# Designing a nanobody against alpha-soluble NSF attachment protein

The target is alpha-soluble NSF attachment protein from *Thelohanellus kitauei*.

Target sequence: MDCWAETYVFIYYYSRYQSQSKDYALFRKARKFERAHNFEDAANAFIEAAEYAATQKMPYFKAVARYQQAAKCFLRLKDSRAIICFQKSIDAFLKDYRYKQAIERLFVYGYLCQREFPDGVNGKEFYKKAEELSLKYKKTHSCVITKFDESEYDGNYEKALDDHQKFFVIIREHKVVKYTQKSFCRNCVEAFHKLSDHIFDPTRMKIYKQQRDKQ

Starting nanobody, numbered sequentially like the target: QVQLVESGGGLVQAGGSLRLSCAVSGRTFSVYAVGWFRQAPGKEREFVAGIYWSSGISYVADSAKGRFTISRDNAKNSVYLQMDSLKPEDTALYYCAADDDSLFGLIADPEEYDYWGQGTQVTVSS

Predicted starting complex, target first:
Amino acid sequence: MDCWAETYVFIYYYSRYQSQSKDYALFRKARKFERAHNFEDAANAFIEAAEYAATQKMPYFKAVARYQQAAKCFLRLKDSRAIICFQKSIDAFLKDYRYKQAIERLFVYGYLCQREFPDGVNGKEFYKKAEELSLKYKKTHSCVITKFDESEYDGNYEKALDDHQKFFVIIREHKVVKYTQKSFCRNCVEAFHKLSDHIFDPTRMKIYKQQRDKQ
Amino acid sequence: QVQLVESGGGLVQAGGSLRLSCAVSGRTFSVYAVGWFRQAPGKEREFVAGIYWSSGISYVADSAKGRFTISRDNAKNSVYLQMDSLKPEDTALYYCAADDDSLFGLIADPEEYDYWGQGTQVTVSS
Repeated sequence: MDCWAETYVFIYYYSRYQSQSKDYALFRKARKFERAHNFEDAANAFIEAAEYAATQKMPYFKAVARYQQAAKCFLRLKDSRAIICFQKSIDAFLKDYRYKQAIERLFVYGYLCQREFPDGVNGKEFYKKAEELSLKYKKTHSCVITKFDESEYDGNYEKALDDHQKFFVIIREHKVVKYTQKSFCRNCVEAFHKLSDHIFDPTRMKIYKQQRDKQ
Repeated sequence: QVQLVESGGGLVQAGGSLRLSCAVSGRTFSVYAVGWFRQAPGKEREFVAGIYWSSGISYVADSAKGRFTISRDNAKNSVYLQMDSLKPEDTALYYCAADDDSLFGLIADPEEYDYWGQGTQVTVSS
């Protein structure tokens, strides 16, 4: 038995566990409010968790995750504080030099805000910022998918999965032989998220799995 | 809360194989997706493979396509990453992550994951 190796793994795990334990405790507090349908308190607790992750210099995506969860809670309340949370999420991306992710998220947040708020003004601000950053950091765009047409996928879940995976590779891979200058645009982001919503609809997933299991 | 423990890392020669395991415990019924990420020294954490908990639908990054397979054993609440034809470039600290509330369903994005394991080292010698 390698006692030194087991002791080293335990010390390493304990150190990470303590840091993650406090982060998880703040997250669990937020989830408890959320399960109680107290979305304002949940959102504020998620913000606290996000700010803790930032002060502890955790990986950038920890703070991003918590700000997005806070924004989701405010969206359920139709509360414009969601916009502030999305802005803080973008700040977390930019602080870590994640310009491509920030641009993509600006288009996503613009879409969500335009969908959820009556005049869509703040959605346009996110779109405008995404275009400004694209130009500033020379992130040009080549559209591969420009719209989502549900009728193309109705009754053909496997086509939706195949197209989603192809589009996922194009969006998420930074280095493909033919896509060295890939960036994002409003239409690509909207089409991809609509396709994702179609695939991950619980009813469609359940029907597809049952049909495959019969074959 | 969900807890993740990776195992199966180690030293292997190029062309060899390893199987990583991620034991998922706690509120496992709430888990939406499990992903494997890796980070080499001085490099950014990157997606390797992911699987949706309920459907079993999976994705594998281009760098690992044809070599790595992700699978789930529902009875053991575990997710496996089978790594074949290993290359020195695969040397990294490998993390599993779990998502119990997906805002966008983007399995490859680390910001979609709420819970992270401590990581298991994979070293591929030439």

Every structure and outcome here is a computational prediction, with nothing measured in a lab.

## Trial 1: P110N + Y115F

In the binder's CDR3 loop, Pro110 rests against target Phe61, and Tyr115 against target Tyr24 and Phe27. The variant ranks worse than the start, which remains the parent sequence. It cannot be placed reliably on the target, so the cost could lie in losing proline's rigidity, tyrosine's hydroxyl or both.

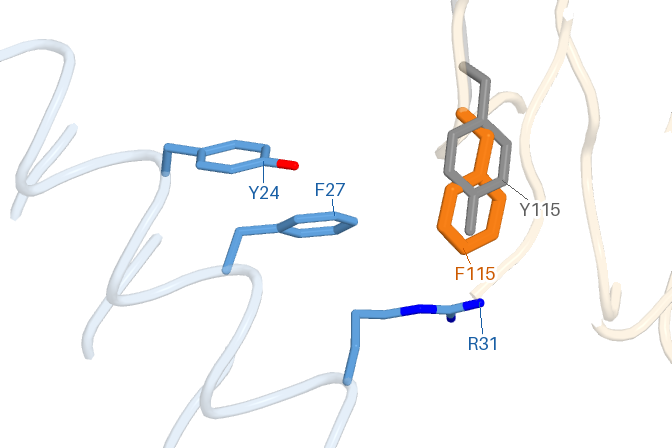
Y115F, with the old side chain in gray, the new one in orange, and target Tyr24, Phe27 and Arg31 in blue. These views use one predicted model apiece and draw its polar contacts as dashes; the text goes by what most predictions agree on, which may be fewer bonds.

## Trial 2: E111K + D114A

Binder Glu111 forms a salt bridge with target Arg105, while Asp114 pairs with target Arg31 and hydrogen-bonds to Gln69. Predicted binding is far weaker, with no dependable pose. Reversing one charge and deleting the other probably spoils the match to these arginines.

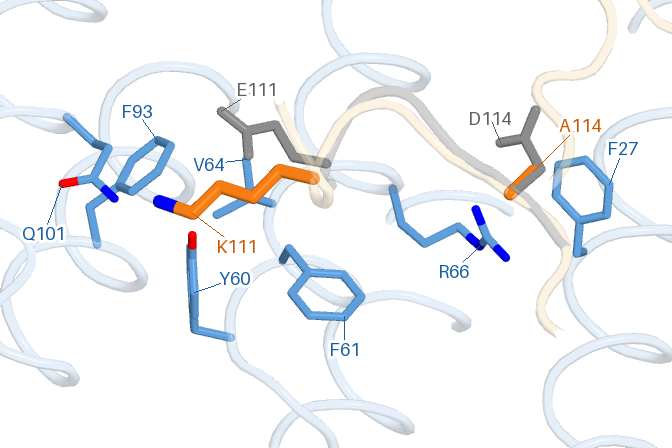
E111K + D114A laid onto the parent's pose, near target Phe27, Phe61, Val64 and Arg66.

## Trial 3: S55I + Y115V

Ser55 in CDR2 only grazes target Met205, while binder Tyr115 lies against target Tyr24 and Phe27. This pair ranks worse, and its placement is uncertain. Valine may be too short to reach the aromatic rings that tyrosine meets, though Ile55 could also contribute.

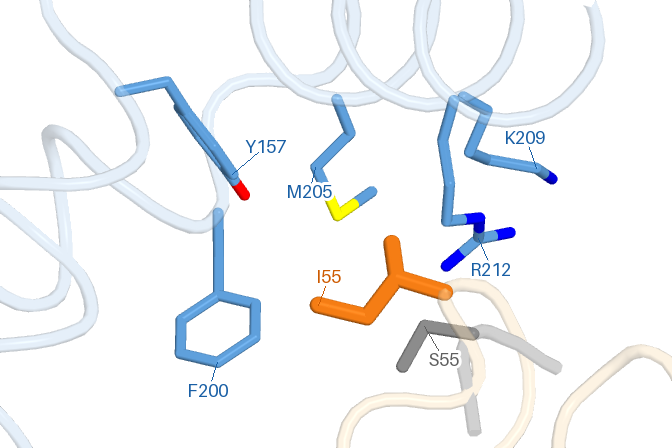
S55I beside target Phe200, Met205 and Lys209.

## Trial 4: L106F + D109W

In CDR3, Leu106 touches target Phe192. Binder Asp109 forms salt bridges with target Arg105 and Arg172, but also sits near the negative Glu104. The changes are predicted to stabilize the complex greatly, and both enter the parent sequence.

Phe106 reaches target Val108, Phe168, Phe184 and Phe192, while Trp109 lies against target Arg105, Val108 and Phe184. Covering this largely hydrophobic surface and relieving a charge repulsion apparently outweighs the lost salt bridges, though the two changes cannot be credited separately.

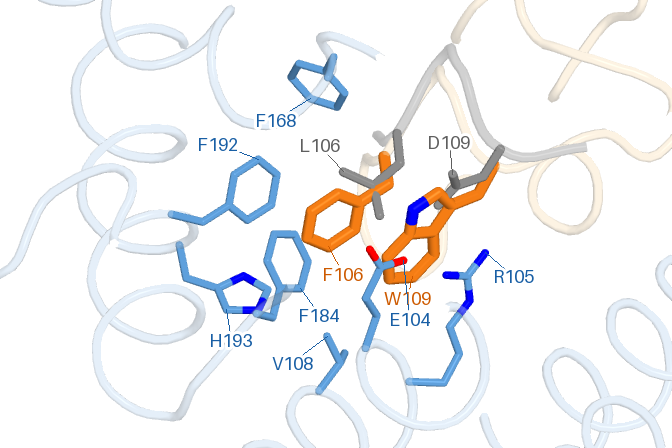
L106F + D109W among target Glu104, Arg105, Val108, Phe184 and Phe192.

## Trial 5: S55G + F106L + W109E + P110E

Binder Phe106 and Trp109 cover the patch around target Phe184, Pro110 meets target Phe61, and Ser55 makes only glancing contact. The modelled interaction gets much weaker, and no clear pose emerges. Removing both aromatics likely uncovers the patch, and Glu109 may repel target Glu104.

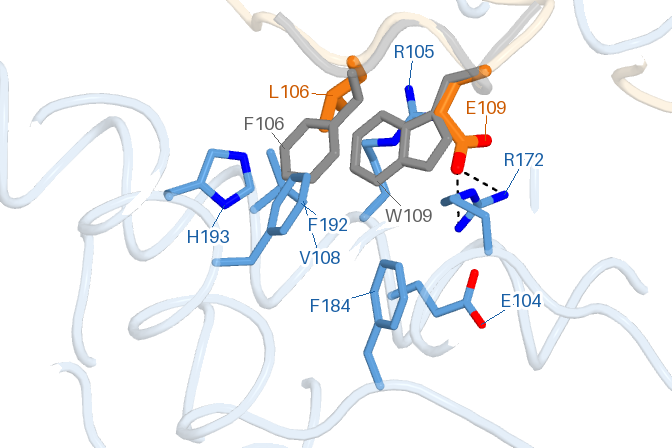
W109E + F106L with target Glu104, Arg105, Phe184 and Phe192.

## Trial 6: D101K + A108L + W109E

Binder Asp101 pairs with target Arg31 near Glu34, Ala108 touches target Phe168, and Trp109 covers target Val108 and Phe184. The variant ranks far worse and lacks a reliable pose. Trading tryptophan for an acid is again a suspect, as is placing lysine near target Arg31.

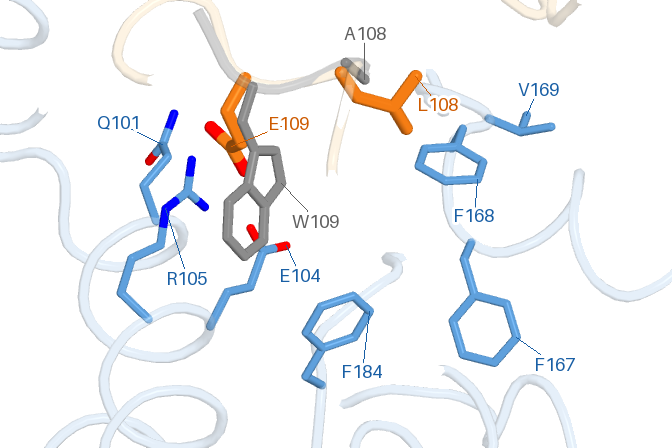
W109E + A108L laid onto the parent's pose, near target Glu104, Arg105 and Phe168.

## Trial 7: Y59V + D100E + P110E

Tyr59 in CDR2 hydrogen-bonds to target His164 and touches Gln165 and Phe168. Binder Asp100 pairs with target Arg31, and Pro110 meets target Phe61. Predicted binding is stronger, so all three changes join the parent sequence.

Glu100 pairs with both Arg31 and Arg35 on the target, plausibly thanks to its extra length. Val59 keeps only the Phe168 contact, Glu110 still meets Phe61, and binder Glu111 gains a hydrogen bond to target Gln68. These gains seem to offset the loss of tyrosine's hydrogen bond and some framework packing.

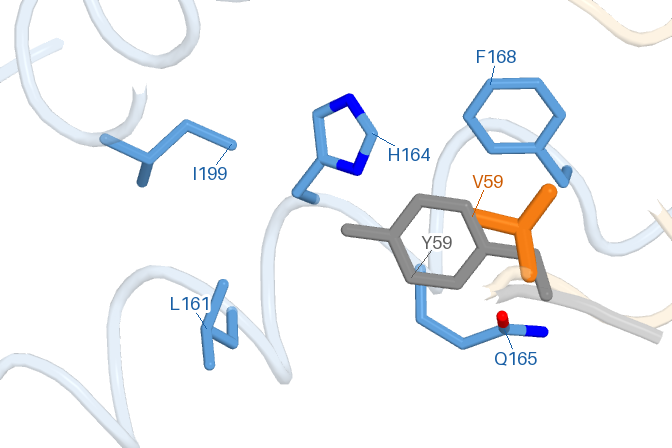
Y59V beside target His164, Gln165 and Phe168.

## Trial 8: V59Y + W109E + E111K

Binder Val59 touches target Phe168, while Trp109 and Glu111 both engage target Arg105, one through packing and the other through charge. The changes are predicted to destabilize the complex severely, leaving its geometry unresolved. Losing both interactions with that arginine is a plausible cause.

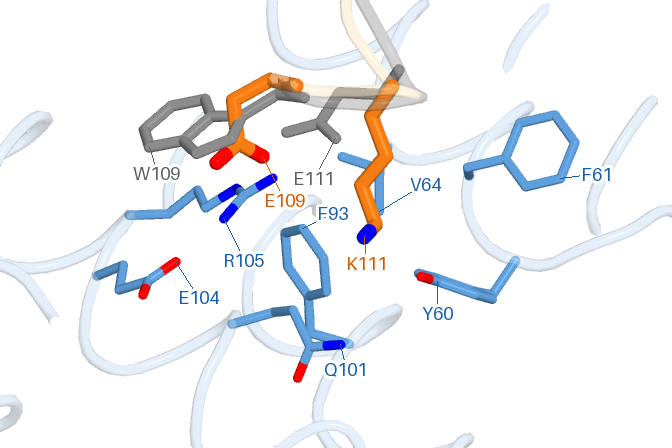
E111K + W109E laid onto the parent's pose, near target Val64, Glu104 and Arg105.

## Trial 9: Y52V + D101E + F104L

Binder Tyr52 hydrogen-bonds to target His164 and touches Phe200, while Asp101 pairs with target Arg31 and Lys72. Binder Phe104 nestles among target Gln68, Phe86, Val108, Tyr109 and Leu112. The result ranks far worse, with no trustworthy placement. Shrinking two aromatics probably sacrifices packing in both CDR2 and CDR3.

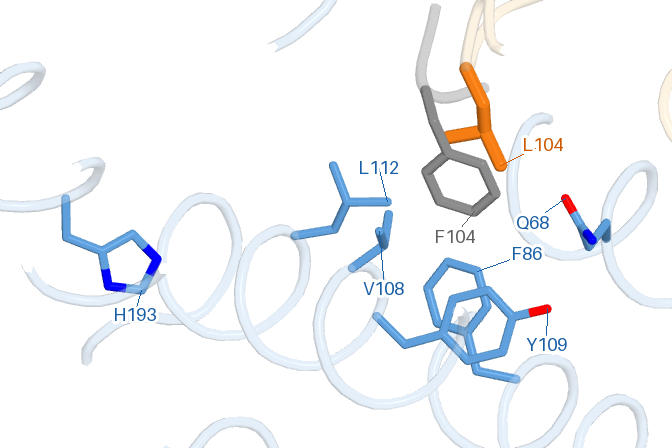
F104L among target Phe86, Val108, Tyr109 and Leu112.

## Trial 10: I57L + D101E + W109F

Binder Ile57 touches target Leu161 and Phe200, Asp101 pairs with target Arg31 and Lys72, and Trp109 covers target Arg105, Val108 and Phe184. The modelled interaction gets weaker.

Leu57 and Phe109 keep the same partners, Glu101 trades target Arg31 for Arg76, and binder Glu111 loses its hydrogen bond to target Gln68. Such similar contacts explain little, although phenylalanine may bury less surface than tryptophan.

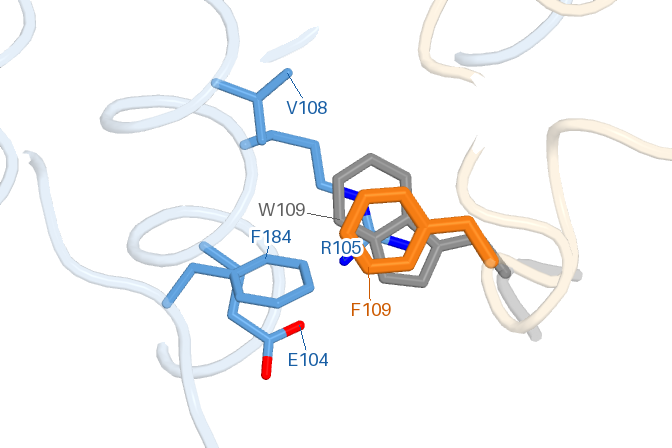
W109F with target Glu104, Arg105, Val108 and Phe184.

## Trial 11: V59Y + L103F + A108P

Binder Val59 and Ala108 both touch target Phe168, and Leu103 fits among target Gln68, Lys72, Phe86 and Leu112. Predicted binding is weaker.

Tyr59 regains its hydrogen bond to target His164, and Pro108 adds contacts with target Ile171 and Arg172. However, binder Phe103 and Glu111 both lose touch with target Gln68, which may matter more than those additions.

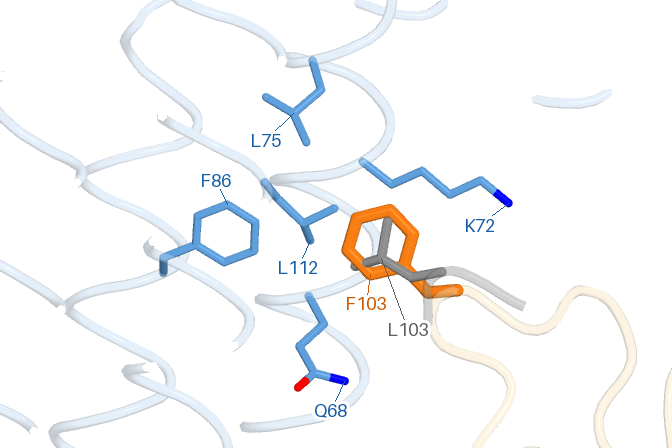
L103F among target Gln68, Lys72, Phe86 and Leu112.

## Trial 12: R27Y + Y52N + I57L + L103I

Arg27 in CDR1 sits against the like-charged target Arg35. Binder Tyr52 and Ile57 share target Phe200, and Leu103 lies by target Phe86. This combination ranks far worse.

The nanobody adopts a different pose, with Tyr27 on target Phe200, Ile103 against target Gln68 and Arg105, and Asn52 and Leu57 skimming the target's N-terminal region. Lost CDR2 packing may have undermined the original arrangement.

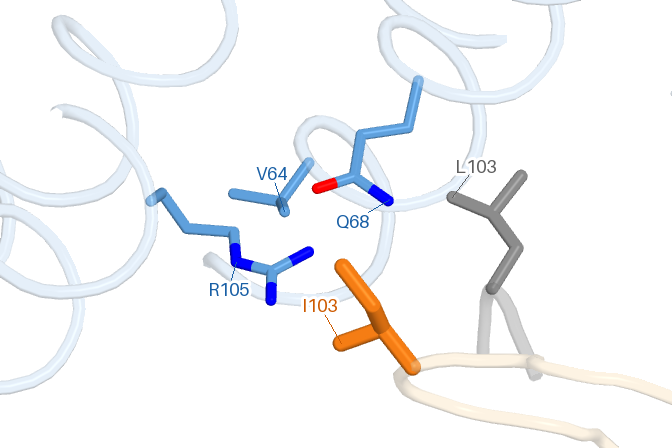
L103I, with the old binder laid onto the new pose, near target Val64, Gln68 and Arg105.

## Trial 13: G105E + F106G + E110L + D114Y

Binder Gly105 makes little contact, Phe106 meets target Phe184 and Phe192, and Glu110 touches target Phe61. Binder Asp114 bonds with target Arg31, Arg66 and Gln69. Predicted binding is much weaker.

Leu110 keeps its partner and Glu105 adds little, but Gly106 gives up the ring's packing, and Tyr114 touches only target Phe27. Losing an aromatic anchor and a polar network together likely accounts for the drop.

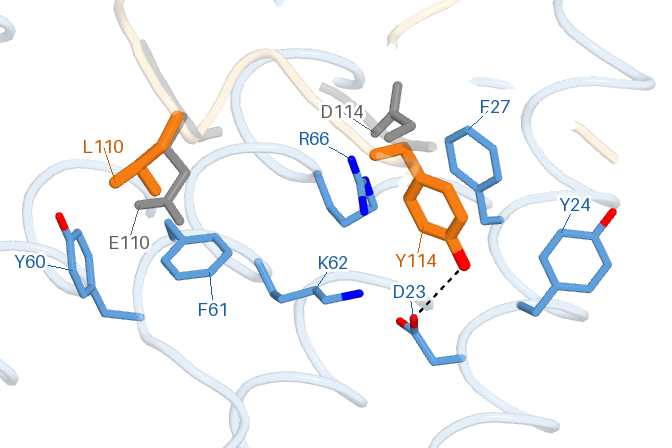
D114Y + E110L near target Phe27, Phe61 and Arg66.

## Trial 14: V59Y + F106L + W109D

These changes restore starting residues where binder Val59 touches target Phe168, and where Phe106 and Trp109 share target Phe184. They are predicted to destabilize the complex greatly, and no convincing pose remains. This fits the idea that the aromatic pair supports the interface, although Tyr59 may share the cost.

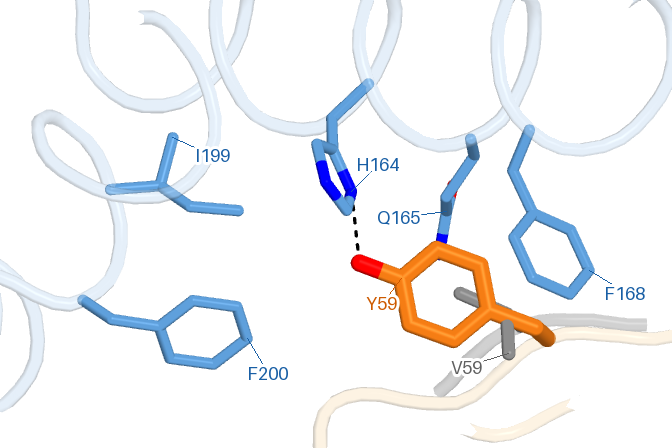
V59Y beside target His164, Gln165 and Phe168.

## Trial 15: R27N + D99S + I107L + A108L

Binder Arg27 lies against target Arg35, Asp99 has no consistent partner, and Ile107 and Ala108 touch target Phe168. The modelled interaction gets stronger, and all four changes pass into the parent sequence.

Asn27 only brushes Arg35, probably easing repulsion. Leu108 holds Phe168, while Leu107 hardly reaches it. Nearby, binder Phe104 leaves target Gln68, Tyr109 and Leu112 for Phe184 and Val189, and binder Leu103 picks up target Tyr109. This repacking may also help, but no single change can be credited.

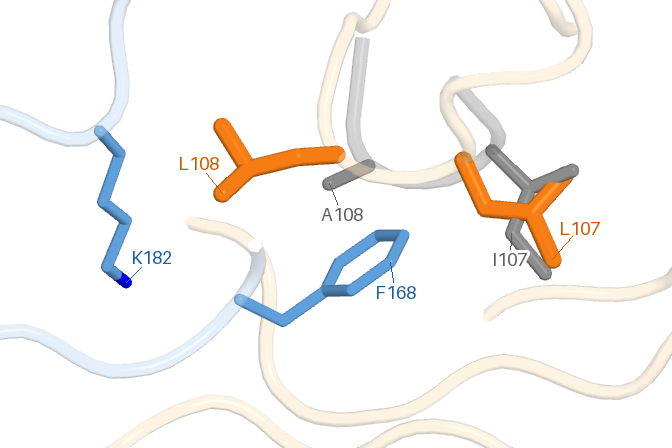
A108L + I107L with target Phe168 and Lys182.

## Trial 16: L103S + F104L + F106R

Binder Leu103 sits among target Phe86, Tyr109 and Leu112, while Phe104 and Phe106 cover the area around target Phe184 and Phe192. The variant ranks far worse. Its pose shifts, and all three replacements make only faint contact. Smaller or charged side chains appear poorly suited to this oily surface.

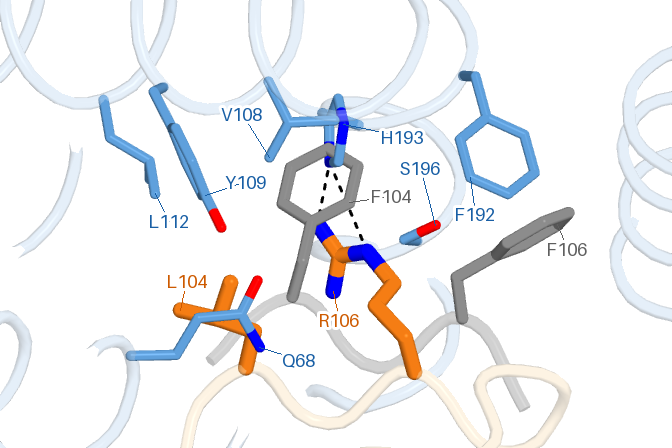
F104L + F106R near target Gln68, Val108, Phe192 and His193.

## Trial 17: I57F + D101N + L107P + Y115S

Binder Ile57 touches target Leu161 and Phe200, and Asp101 pairs with target Lys72. Binder Leu107 grazes target Phe168, and Tyr115 rests on target Phe27. The modelled interaction gets far weaker.

Phe57 moves to target Tyr157, Met205 and Tyr208, Asn101 loses the salt bridge, and neither Pro107 nor Ser115 holds a steady contact. The damage is probably spread over several sites.

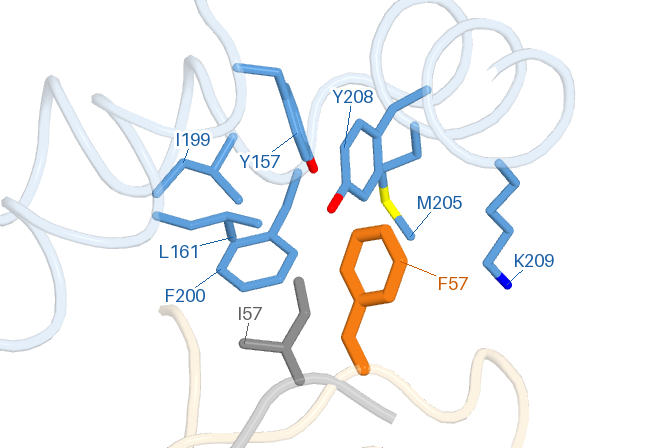
I57F among target Tyr157, Leu161, Phe200, Met205 and Tyr208.

## The final design

The best design comes from trial 15 and ranks far better than the start, with a confidently predicted interface. It carries R27N + Y59V + D99S + D100E + L106F + I107L + A108L + D109W + P110E.

Final sequence: QVQLVESGGGLVQAGGSLRLSCAVSGNTFSVYAVGWFRQAPGKEREFVAGIYWSSGISVVADSAKGRFTISRDNAKNSVYLQMDSLKPEDTALYYCAASEDSLFGFLLWEEEYDYWGQGTQVTVSS

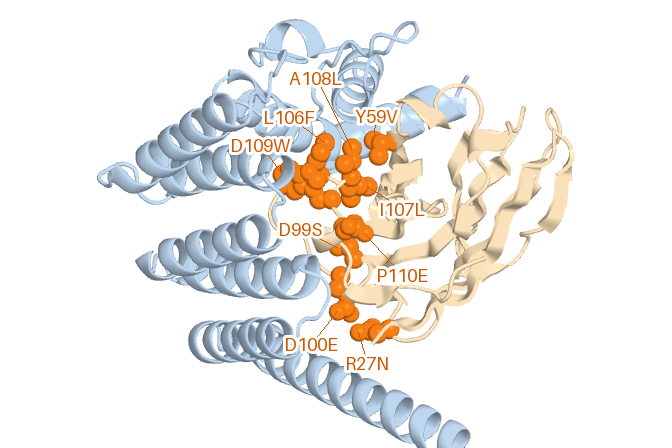
The final complex, with the target in pale blue, the binder in pale orange and side chains that differ from the start as orange spheres.

## What this target wants from a binder

The predictions favor a bulky, hydrophobic center in CDR3. Binder Phe104, Phe106 and Trp109 gather around target Phe184, while Leu103 fits against target Phe86 and Leu112. Along the edges, binder Tyr52 and Ile57 cover target Phe200, Val59 and Leu108 meet target Phe168, and Tyr115 rests on target Phe27.

They also favor acids facing the target's basic residues: binder Glu100 for Arg31 and Arg35, Asp101 for Lys72, Glu111 for Arg105, and Asp114 for Arg31 and Arg66.

Because every trial combines changes, preferences at single positions remain inferences. With that caution, the predictions argue against shrinking the central aromatics, neutralizing or reversing the paired acids, and placing like charges together, especially an acid at binder position 109 beside target Glu104.